# Tuning a minibinder against an Actinomycetes nucleotidyltransferase

The target was a nucleotidyltransferase family protein from Actinomycetes.

Target sequence: MNEISGLPEFWEEFCSLGKEVDYFVTARLFDGTPAAWPHELNYIRWRHRVATELGVDPMAVQLVGSARLGYSLNPQKNFRKFHESSDLDIAVISPELFDQAWSELRDIIEDEFFAGKKNYLRKLVFEECIALDVILPRLSFGERWSRSRDSFIEDLGEAFINCEVNYRLYRNHKSLRGYQVKSVNIARNRAIEEGVRND

Starting binder sequence: RYVEFEGLSPEDEDEMNRLLNEILDIVEPAGDDDTEAFEAALEIYREARKALRRHGHAGNEEVLEVFNVAILAH

This is the structural model for those sequences.
């Protein structure tokens, strides 16, 4: 696994936007239609559909990850491009749901299912950023969100029919931005270390 | 270490066990505050979920629960 095709594209884009991490995050990771979005599909309407299925405000729903940028900033995926087998990463920003999830996790942290992972759980809450994957079945809204995939993926047709959906819950926009800034900084540092340059 | 996954073909069962053992190899030696180990295990969980969908087992909560327990209990 030595595919790094996304890292040169990242560096070129990052430099073209003035090398400001916060601006890059706004311009490429939050604003506009995601890079992977098919031209014929309406992203804003889909975003509203997702929000309806999850029971949140449409502005609380943010597509992130490789579907958003066009390539992964996850080092473990070696910066590879978004493709038909990629996941859709959905960030949900809700102080109310975050506080609810935290309260529910506190109530069940002594459960045998969490026996060895208390520090992992504390770390997730401390960062105000909860990857819901394996945690989702333990939350009161988990069944609804798990079933919701088929509803809003159906709206997208064949382009995404086989994609899985990963939810990550953020307490507020600041915690989401902080996570994205961290991801961009990791990618920037790797581009510098590997000599990938567009000066 | 081998888990019998009811309802899977022998080939699919072998694949799920390979992925499960990759997770266990990561989380068993990891410290309880090792964020990188947790994120790596989570990526393998996502691979397993995707593989189940490809093989027609989408929504097989019993298989995925085995992975959930492996990640959360260690």
């Amino acid at each position: 696994m030595n595919e790094i095709s996304g890292l040169p594209e990242f560096w070129e884009e990052f430099c073209s936007l003035g090398k400001e991490v916060d601006y890059f995050v706004t311009a490429r990771l939050f604003d506009g239609t995601p890079a992977a979005w098919p031209h014929e599909l309406n992203y804003i309407r889909w975003r509203h559909r997702v929000a309806t299925e999850l029971g949140v405000d449409p502005m609380a729903v943010q597509l992130v990850g490789s579907a958003r940028l066009g390539y992964s900033l996850n080092p473990q995926k070696n910066f590879r491009k978004f493709h038909e087998s990629s996941d859709l990463d959905i960030a949900v920003i809700s102080p109310e749901l975050f506080d609810q999830a935290w309260s529910e996790l506190r109530d069940i942290i002594e459960d045998e299912f969490f026996a060895g992972k208390k520090n992992y759980l504390r770390k997730l809450v401390f960062e105000e950023c909860i990857a819901l994957d394996v945690i989702l079945p333990r939350l009161s809204f988990g069944e609804r969100w798990s079933r919701s995939r088929d509803s809003f993926i159906e709206d997208l047709g064949e382009a995404f029919i086989n994609c899985e959906v990963n939810y990550r819950l953020y307490r507020n926009h600041k915690s989401l931005r902080g996570y994205q800034v961290k991801s961009v900084n990791i990618a920037r540092n790797r581009a510098i270390e590997e000599g990938v340059r567009n000066d | 270490r081998y888990v019998e996954f009811e309802g899977l073909s022998p080939e699919d069962e072998d694949e799920m066990n390979r992925l499960l053992n990759e997770i266990l190899d990561i989380v068993e030696p990891a410290g309880d505050d090792d964020t990188e180990a947790f994120e790596a295990a989570l990526e393998i969980y996502r691979e397993a979920r995707k593989a189940l969908r490809r093989h027609g087992h989408a929504g097989n909560e019993e298989v995925l629960e085995v992975f959930n327990v492996a990640i959360l209990a260690h």

Every structure and outcome here reflects a computational prediction of the interface, not a measurement at the bench.

## Step 1: His74Asn

His74Asn improved predicted binding and became the incumbent. This last residue of the binder hydrogen-bonded to the target's Lys117 through its backbone, whichever side chain it carried. Elsewhere, contact with the target's Val134 passed from the binder's Leu42 to its Phe38. These small changes did not clearly explain the gain.

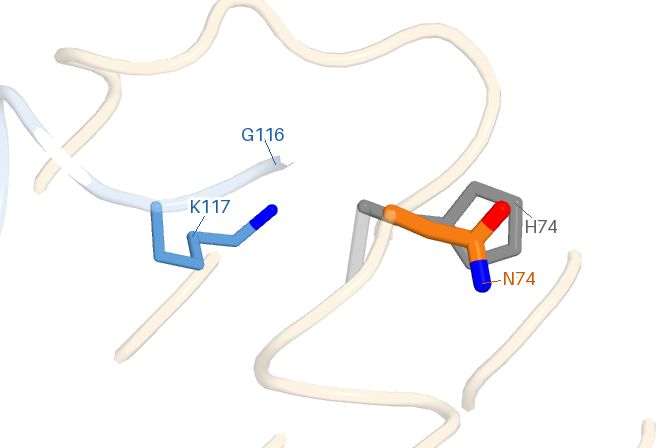
His74Asn beside the target's Gly116 and Lys117, with the old side chain in gray, the new one in orange and target residues in blue. Throughout, dashed lines are the polar contacts of just the one model drawn; the description keeps to bonds found in a majority of the models.

## Step 2: Phe38Leu and Arg49Gly

Phe38Leu with Arg49Gly was predicted to be severely damaging, and the incumbent stayed. Both sites lay in the binder's second helix. Phe38 had rested against the target's Lys117, Tyr120 and Val134. Arg49 had formed salt bridges with the target's Asp87, Asp133 and Glu164, plus hydrogen bonds to its Asn166 and Val165 backbone.

The variant could not be placed reliably on the target. Arginine's broad, positive tip suits such an acidic cluster, whereas glycine offers no side chain and weakens helices, though losing the aromatic ring may also have mattered.

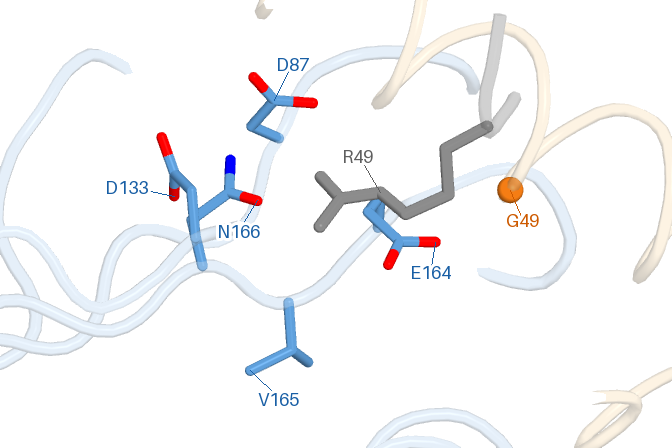
Arg49Gly with the target's Asp87, Asp133, Glu164, Val165 and Asn166.

## Step 3: Asp32Leu, Asp33Glu, Leu42Pro and Arg49Asn

Combining Asp32Leu, Asp33Glu, Leu42Pro and Arg49Asn sharply reduced predicted binding, and the set was dropped. The binder's loop aspartates had held the target's Asn119, Tyr120 and Lys123, while Leu42 had leaned on the target's Asp133. No dependable arrangement of the complex emerged. Asparagine lacks arginine's reach and charge, and proline could have disrupted the second helix, so several causes were plausible.

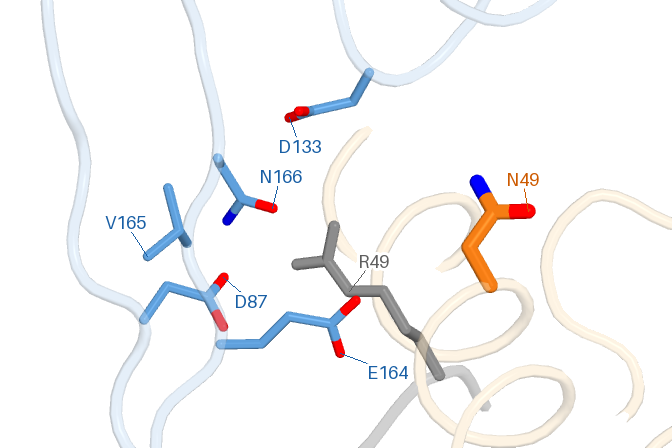
Arg49Asn with the target's Asp87, Asp133, Glu164, Val165 and Asn166.

## Step 4: Asn68Ala and Val69Arg

With Asn68Ala and Val69Arg, the modelled interface improved, and both were carried forward. In the binder's third helix, Ala68 kept asparagine's contact with the target's Val134 and added its Phe113. Arg69 lay against that same ring, as valine had, despite coming near the target's positive Arg138. The binder's Ile71 lost its contact with the target's Val134.

Alanine favors helices and may have suited this hydrophobic patch better than a polar amide, but neither substitution was tested alone.

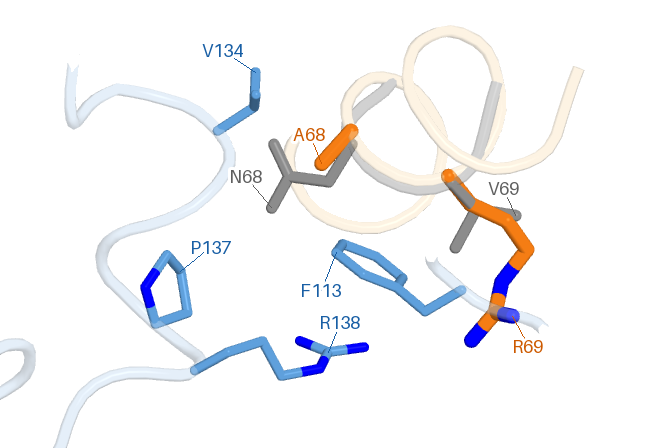
Asn68Ala and Val69Arg with the target's Phe113, Val134, Pro137 and Arg138.

## Step 5: Arg49Gln and Glu65Asp

The pair Arg49Gln and Glu65Asp underperformed the incumbent by a wide margin in silico. Gln49 still touched the target's Glu164, but the salt bridges to its Asp133 and Glu164 and the hydrogen bond to its Asn166 were gone. In the binder's third helix, Asp65 lost glutamate's salt bridge to the target's Arg138. Removing a charge at one site and shortening the reach at the other probably cost more than some new packing elsewhere could repay.

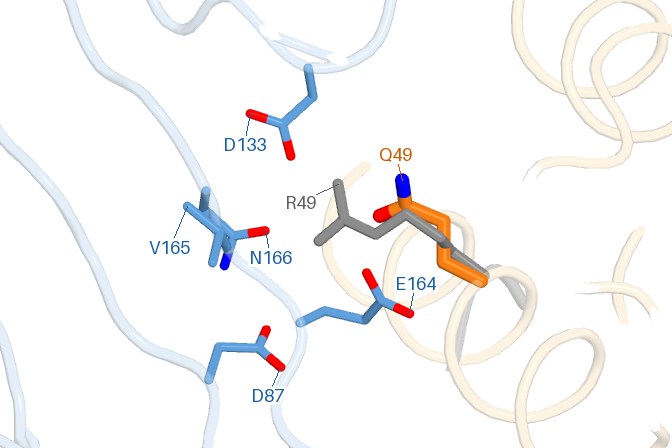
Arg49Gln with the target's Asp87, Asp133, Glu164, Val165 and Asn166.

## Step 6: Glu36Asp, Lys50Thr, Arg69His and Leu72Arg

After Glu36Asp, Lys50Thr, Arg69His and Leu72Arg, the modelled interface deteriorated greatly, and none was kept. Lys50 had bonded to the target's Asp87 and Ser85 backbone, and Leu72 had nestled among the target's Phe113, Phe114, Lys117 and Val134. The binder shifted, leaving its positions 50, 69 and 72 without lasting contacts.

Asp36, at a previously marginal site, gained partners including the target's Lys123 and Lys182, but those salt bridges did not compensate. Putting a charge in leucine's largely hydrophobic seat may have helped drive the shift.

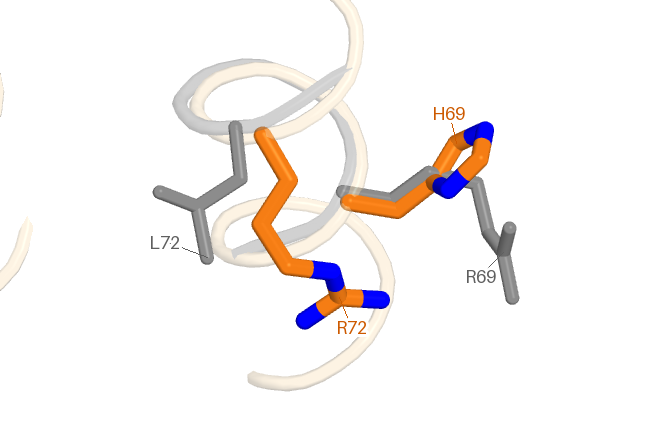
Leu72Arg and Arg69His, with the old binder laid onto the new pose and no target residue near enough to draw.

## Step 7: Asp32Val, Glu39Leu, Tyr45Phe and Lys50Arg

Asp32Val, Glu39Leu, Tyr45Phe and Lys50Arg together left predicted binding much reduced, so the incumbent remained. Val32 lost the loop's hydrogen bonds to the target's Asn119 and Tyr120. Leu39 gave up a hydrogen bond to that tyrosine and a salt bridge to the target's Arg168.

By contrast, Phe45 preserved the packing against the target's Asp133 and Val134, and Arg50 still paired with the target's Asp87. That made the two acid-to-hydrophobe substitutions the likelier causes.

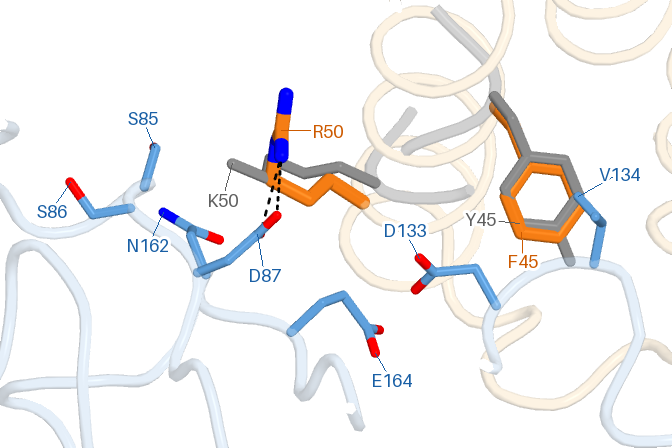
Lys50Arg and Tyr45Phe with target residues including Ser85, Asp87, Asp133, Val134 and Glu164.

## Step 8: Met16Leu, Gly31Pro, Thr35His and Ala73Ser

A variant carrying Met16Leu, Gly31Pro, Thr35His and Ala73Ser outperformed the incumbent in silico and replaced it. In the second helix, His35 kept threonine's contact with the target's Tyr120 and added a hydrogen bond to it. In the third, Ser73 retained its backbone bonds while its new hydroxyl reached the target's backbone at Glu112 and Phe113.

The binder's Leu16 and Pro31 made no persistent contact, though proline may have stiffened the loop. The added hydrogen bonds offered a reasonable explanation, but the credit belonged to the group.

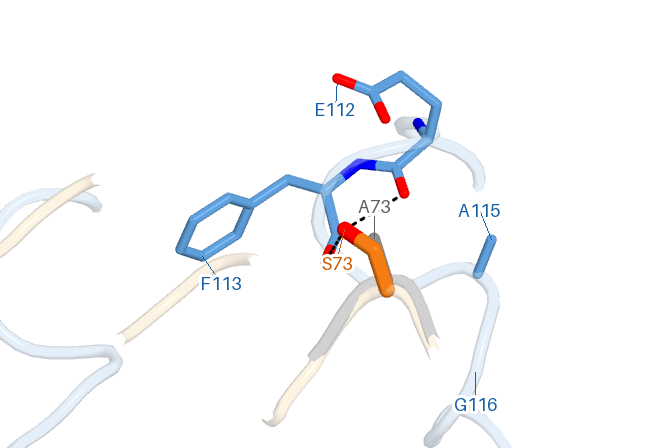
Ala73Ser with the target's Glu112, Phe113, Ala115 and Gly116.

## Step 9: Glu39Asp and Arg69Glu

Glu39Asp plus Arg69Glu was predicted to be damaging and was not adopted. The shorter Asp39 lost the salt bridge to the target's Arg168. Glu69 stayed against the target's Phe113 but forfeited a salt bridge that arginine had by now formed with the target's Glu112. The binder's Asp33, His35 and Ser73 also lost hydrogen bonds. Any relief from repulsion near the target's Arg138 was apparently outweighed.

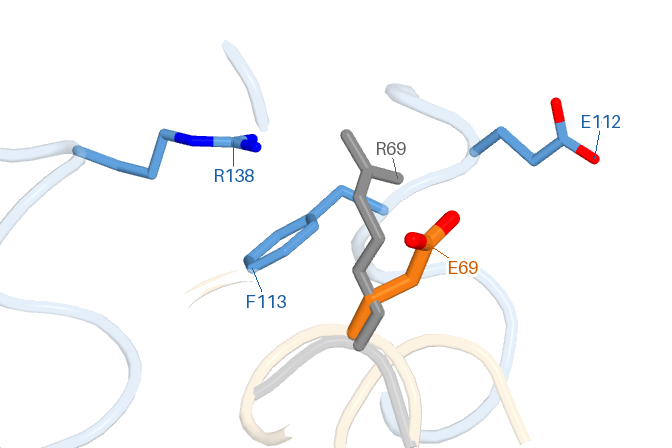
Arg69Glu with the target's Glu112, Phe113 and Arg138.

## Step 10: Ala40Thr, Arg46Gly, Lys50Arg and Leu72Asn

Ala40Thr, Arg46Gly, Lys50Arg and Leu72Asn reduced predicted binding, leaving the incumbent in place. Gly46 lost arginine's salt bridge to the target's Asp133 and hydrogen bond to its Asn166. Thr40 remained peripheral, and Arg50 kept the pairing with the target's Asp87.

Asn72 traded leucine's packing against the target's Phe114, Val134 and Ile135 for extra hydrogen bonds. These may have been poor compensation, since polar groups must give up water to form them.

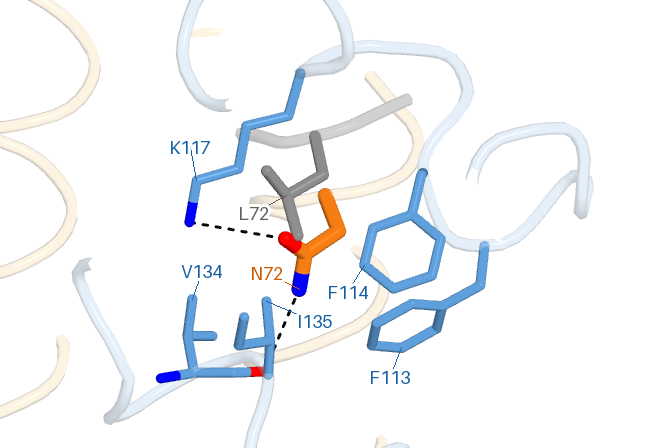
Leu72Asn with the target's Phe113, Phe114, Lys117, Val134 and Ile135.

## Step 11: Asp32Asn, Phe38Leu, Glu43Arg and Arg46Met

Under Asp32Asn, Phe38Leu, Glu43Arg and Arg46Met, the modelled interface deteriorated sharply, and the variant was set aside. Despite its similar shape, Asn32 lost aspartate's hold on the target's Asn119 and Tyr120, although Leu38 still reached that tyrosine. Arg43 exchanged bonds to the target's Asn74 and Lys77 for contact with its Gln76. Met46 lay against the target's Glu164 and Asn166 without arginine's polar bonds. The combined loss of polar pairings probably drove the decline.

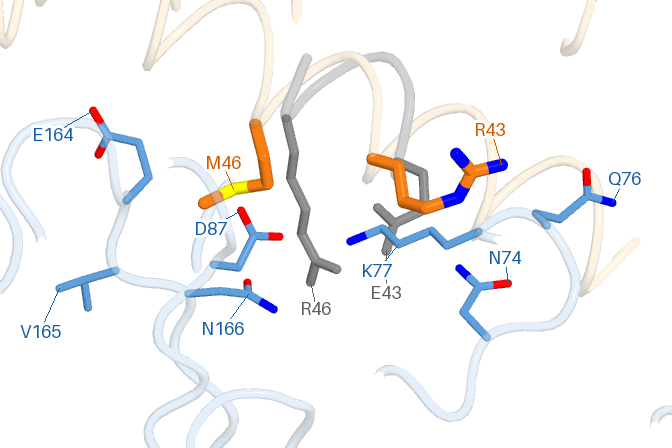
Arg46Met and Glu43Arg with target residues including Asn74, Gln76, Lys77, Glu164 and Asn166.

## Step 12: Asp33Ile, Glu39Lys, Arg49Leu and Lys50Ser

The set Asp33Ile, Glu39Lys, Arg49Leu and Lys50Ser heavily underperformed in silico and was discarded. The prediction settled on no trustworthy placement. Leu49 and Ser50 removed positive charges facing the target's acidic cluster, while Lys39 reversed a charge that had paired with the target's Arg168. Asp33 had made a backbone hydrogen bond to the target's Lys123. Mismatched charge along the second helix was a likely explanation.

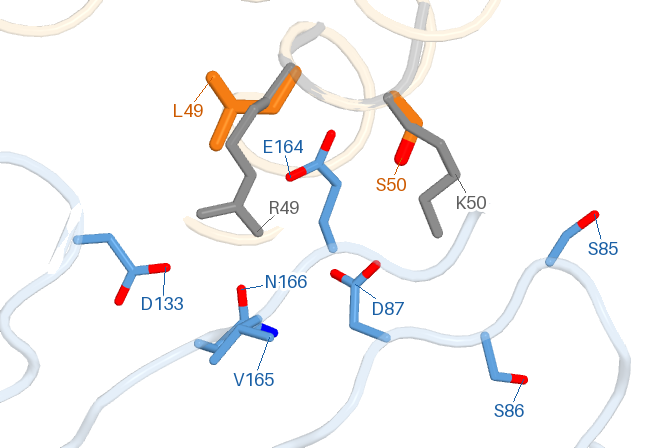
Arg49Leu and Lys50Ser laid onto the earlier design's pose, with target residues including Ser85, Asp87, Asp133 and Glu164.

## Step 13: Arg53Pro

Arg53Pro alone was predicted to be highly damaging, so arginine stayed. From the second helix it had lain along the target's Arg149, Asn162 and Glu164, forming a salt bridge with the last. Proline held no stable contact, and the binder adopted a different position. Because proline also lacks the backbone hydrogen that a helix needs, distortion could have mattered as much as the missing charge.

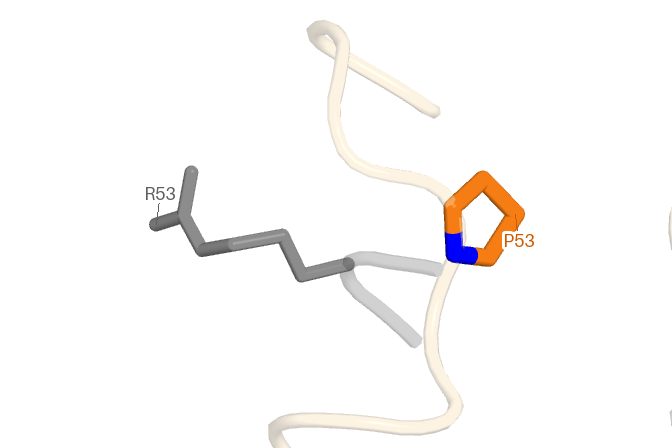
Arg53Pro, with the old binder laid onto the new pose and no target residue near enough to draw.

## Step 14: Glu43Asp

Glu43Asp left predicted binding essentially unchanged, and the incumbent was retained. Glutamate, in the second helix, had hydrogen-bonded to the target's Asn74 and formed a salt bridge with its Lys77, while the shorter aspartate only grazed them. Those bonds apparently contributed little, a reminder that salt bridges in a model are not all equally valuable.

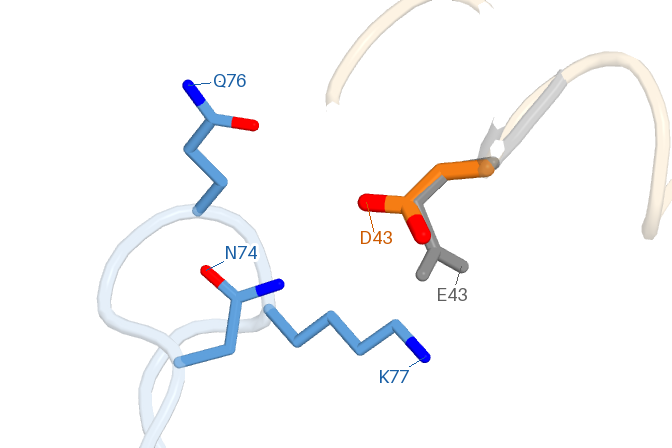
Glu43Asp with the target's Asn74, Gln76 and Lys77.

## Step 15: Tyr45Lys and Ala68Trp

With Tyr45Lys and Ala68Trp, predicted binding was drastically reduced, and neither was carried forward. Tyr45 had covered the target's Asp133 and Val134, and Ala68 had fitted against the target's Phe113 and Val134. The variant found no convincing position on the target. Lysine removed a flat packing surface, and tryptophan may have been too bulky for a site that had accommodated alanine and asparagine.

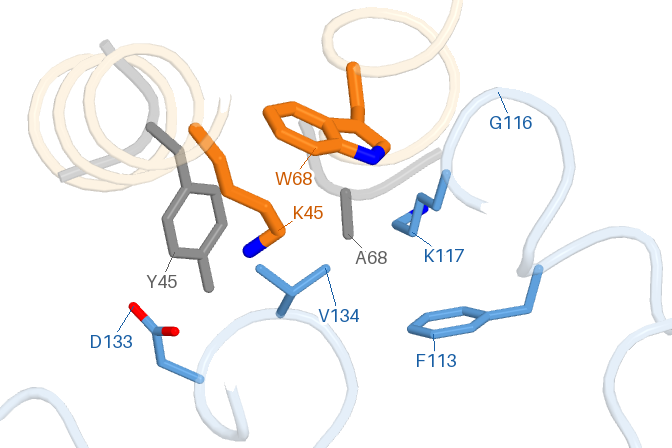
Tyr45Lys and Ala68Trp with the target's Phe113, Gly116, Lys117, Asp133 and Val134.

## Step 16: Asp32Glu, Asp33Gly, Arg53Met and Glu65Leu

Together, Asp32Glu, Asp33Gly, Arg53Met and Glu65Leu underperformed the incumbent greatly in silico. Glu32 still bonded to the target's Asn119, but the loop lost its backbone bonds to the target's Tyr120 and Lys123. Met53 and Leu65 gave up salt bridges to the target's Glu164 and Arg138, respectively. The binder shifted, its His35 leaving the target's Tyr120 for the target's Tyr179, Lys182 and Ile186. Releasing several anchors at once probably allowed the slide.

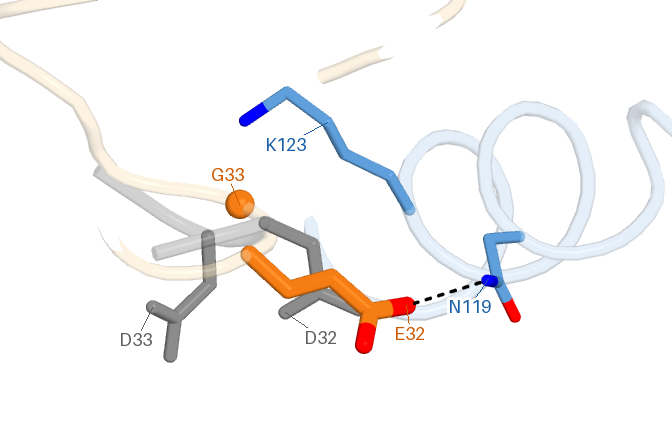
Asp32Glu and Asp33Gly with the target's Asn119 and Lys123, the old binder laid onto the new pose.

## The resulting design

The best design was the incumbent from step 8, which far outperformed the start in silico. It carried Met16Leu, Gly31Pro, Thr35His, Asn68Ala, Val69Arg, Ala73Ser and His74Asn.

Final binder sequence: RYVEFEGLSPEDEDELNRLLNEILDIVEPAPDDDHEAFEAALEIYREARKALRRHGHAGNEEVLEVFARAILSN

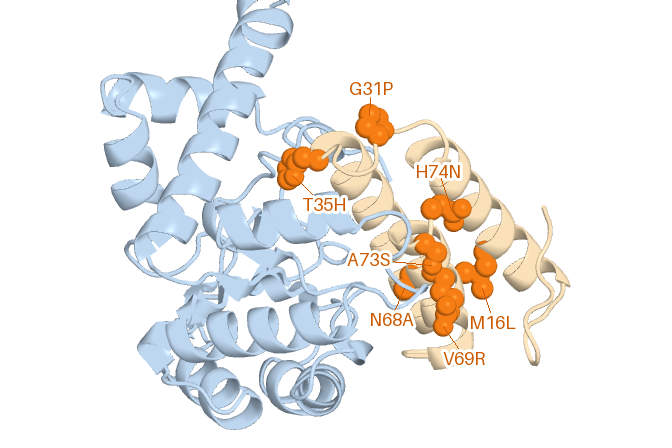
The final complex, with the target in pale blue, the binder in pale orange and side chains that differ from the start as orange spheres.

## What this target wants from a binder

The predictions favored long, positive side chains at binder positions 46, 49, 50 and 53, facing the target's Asp87, Asp133 and Glu164. Every variant lacking Arg49 fared far worse, though each carried other substitutions too. Glutamates at binder positions 39 and 65 reached the target's Arg168 and Arg138 where aspartates did not, while position 43 tolerated either acid.

Around the target's Phe113 and Val134, the favored binder had a ring at 45, a small residue at 68, arginine at 69 and hydrophobic leucine at 72, with Ser73 bonding to the target's backbone. Near the target's Asn119, Tyr120 and Lys123, it kept its Asp32 and Asp33 loop, supported by its His35 and Phe38.

The predictions disfavored neutralizing or reversing the paired charges, putting proline or glycine in the second helix, adding great bulk at 68 and making 72 polar. Most of these substitutions came in groups, so the overall pattern was better supported than any rule for a single position.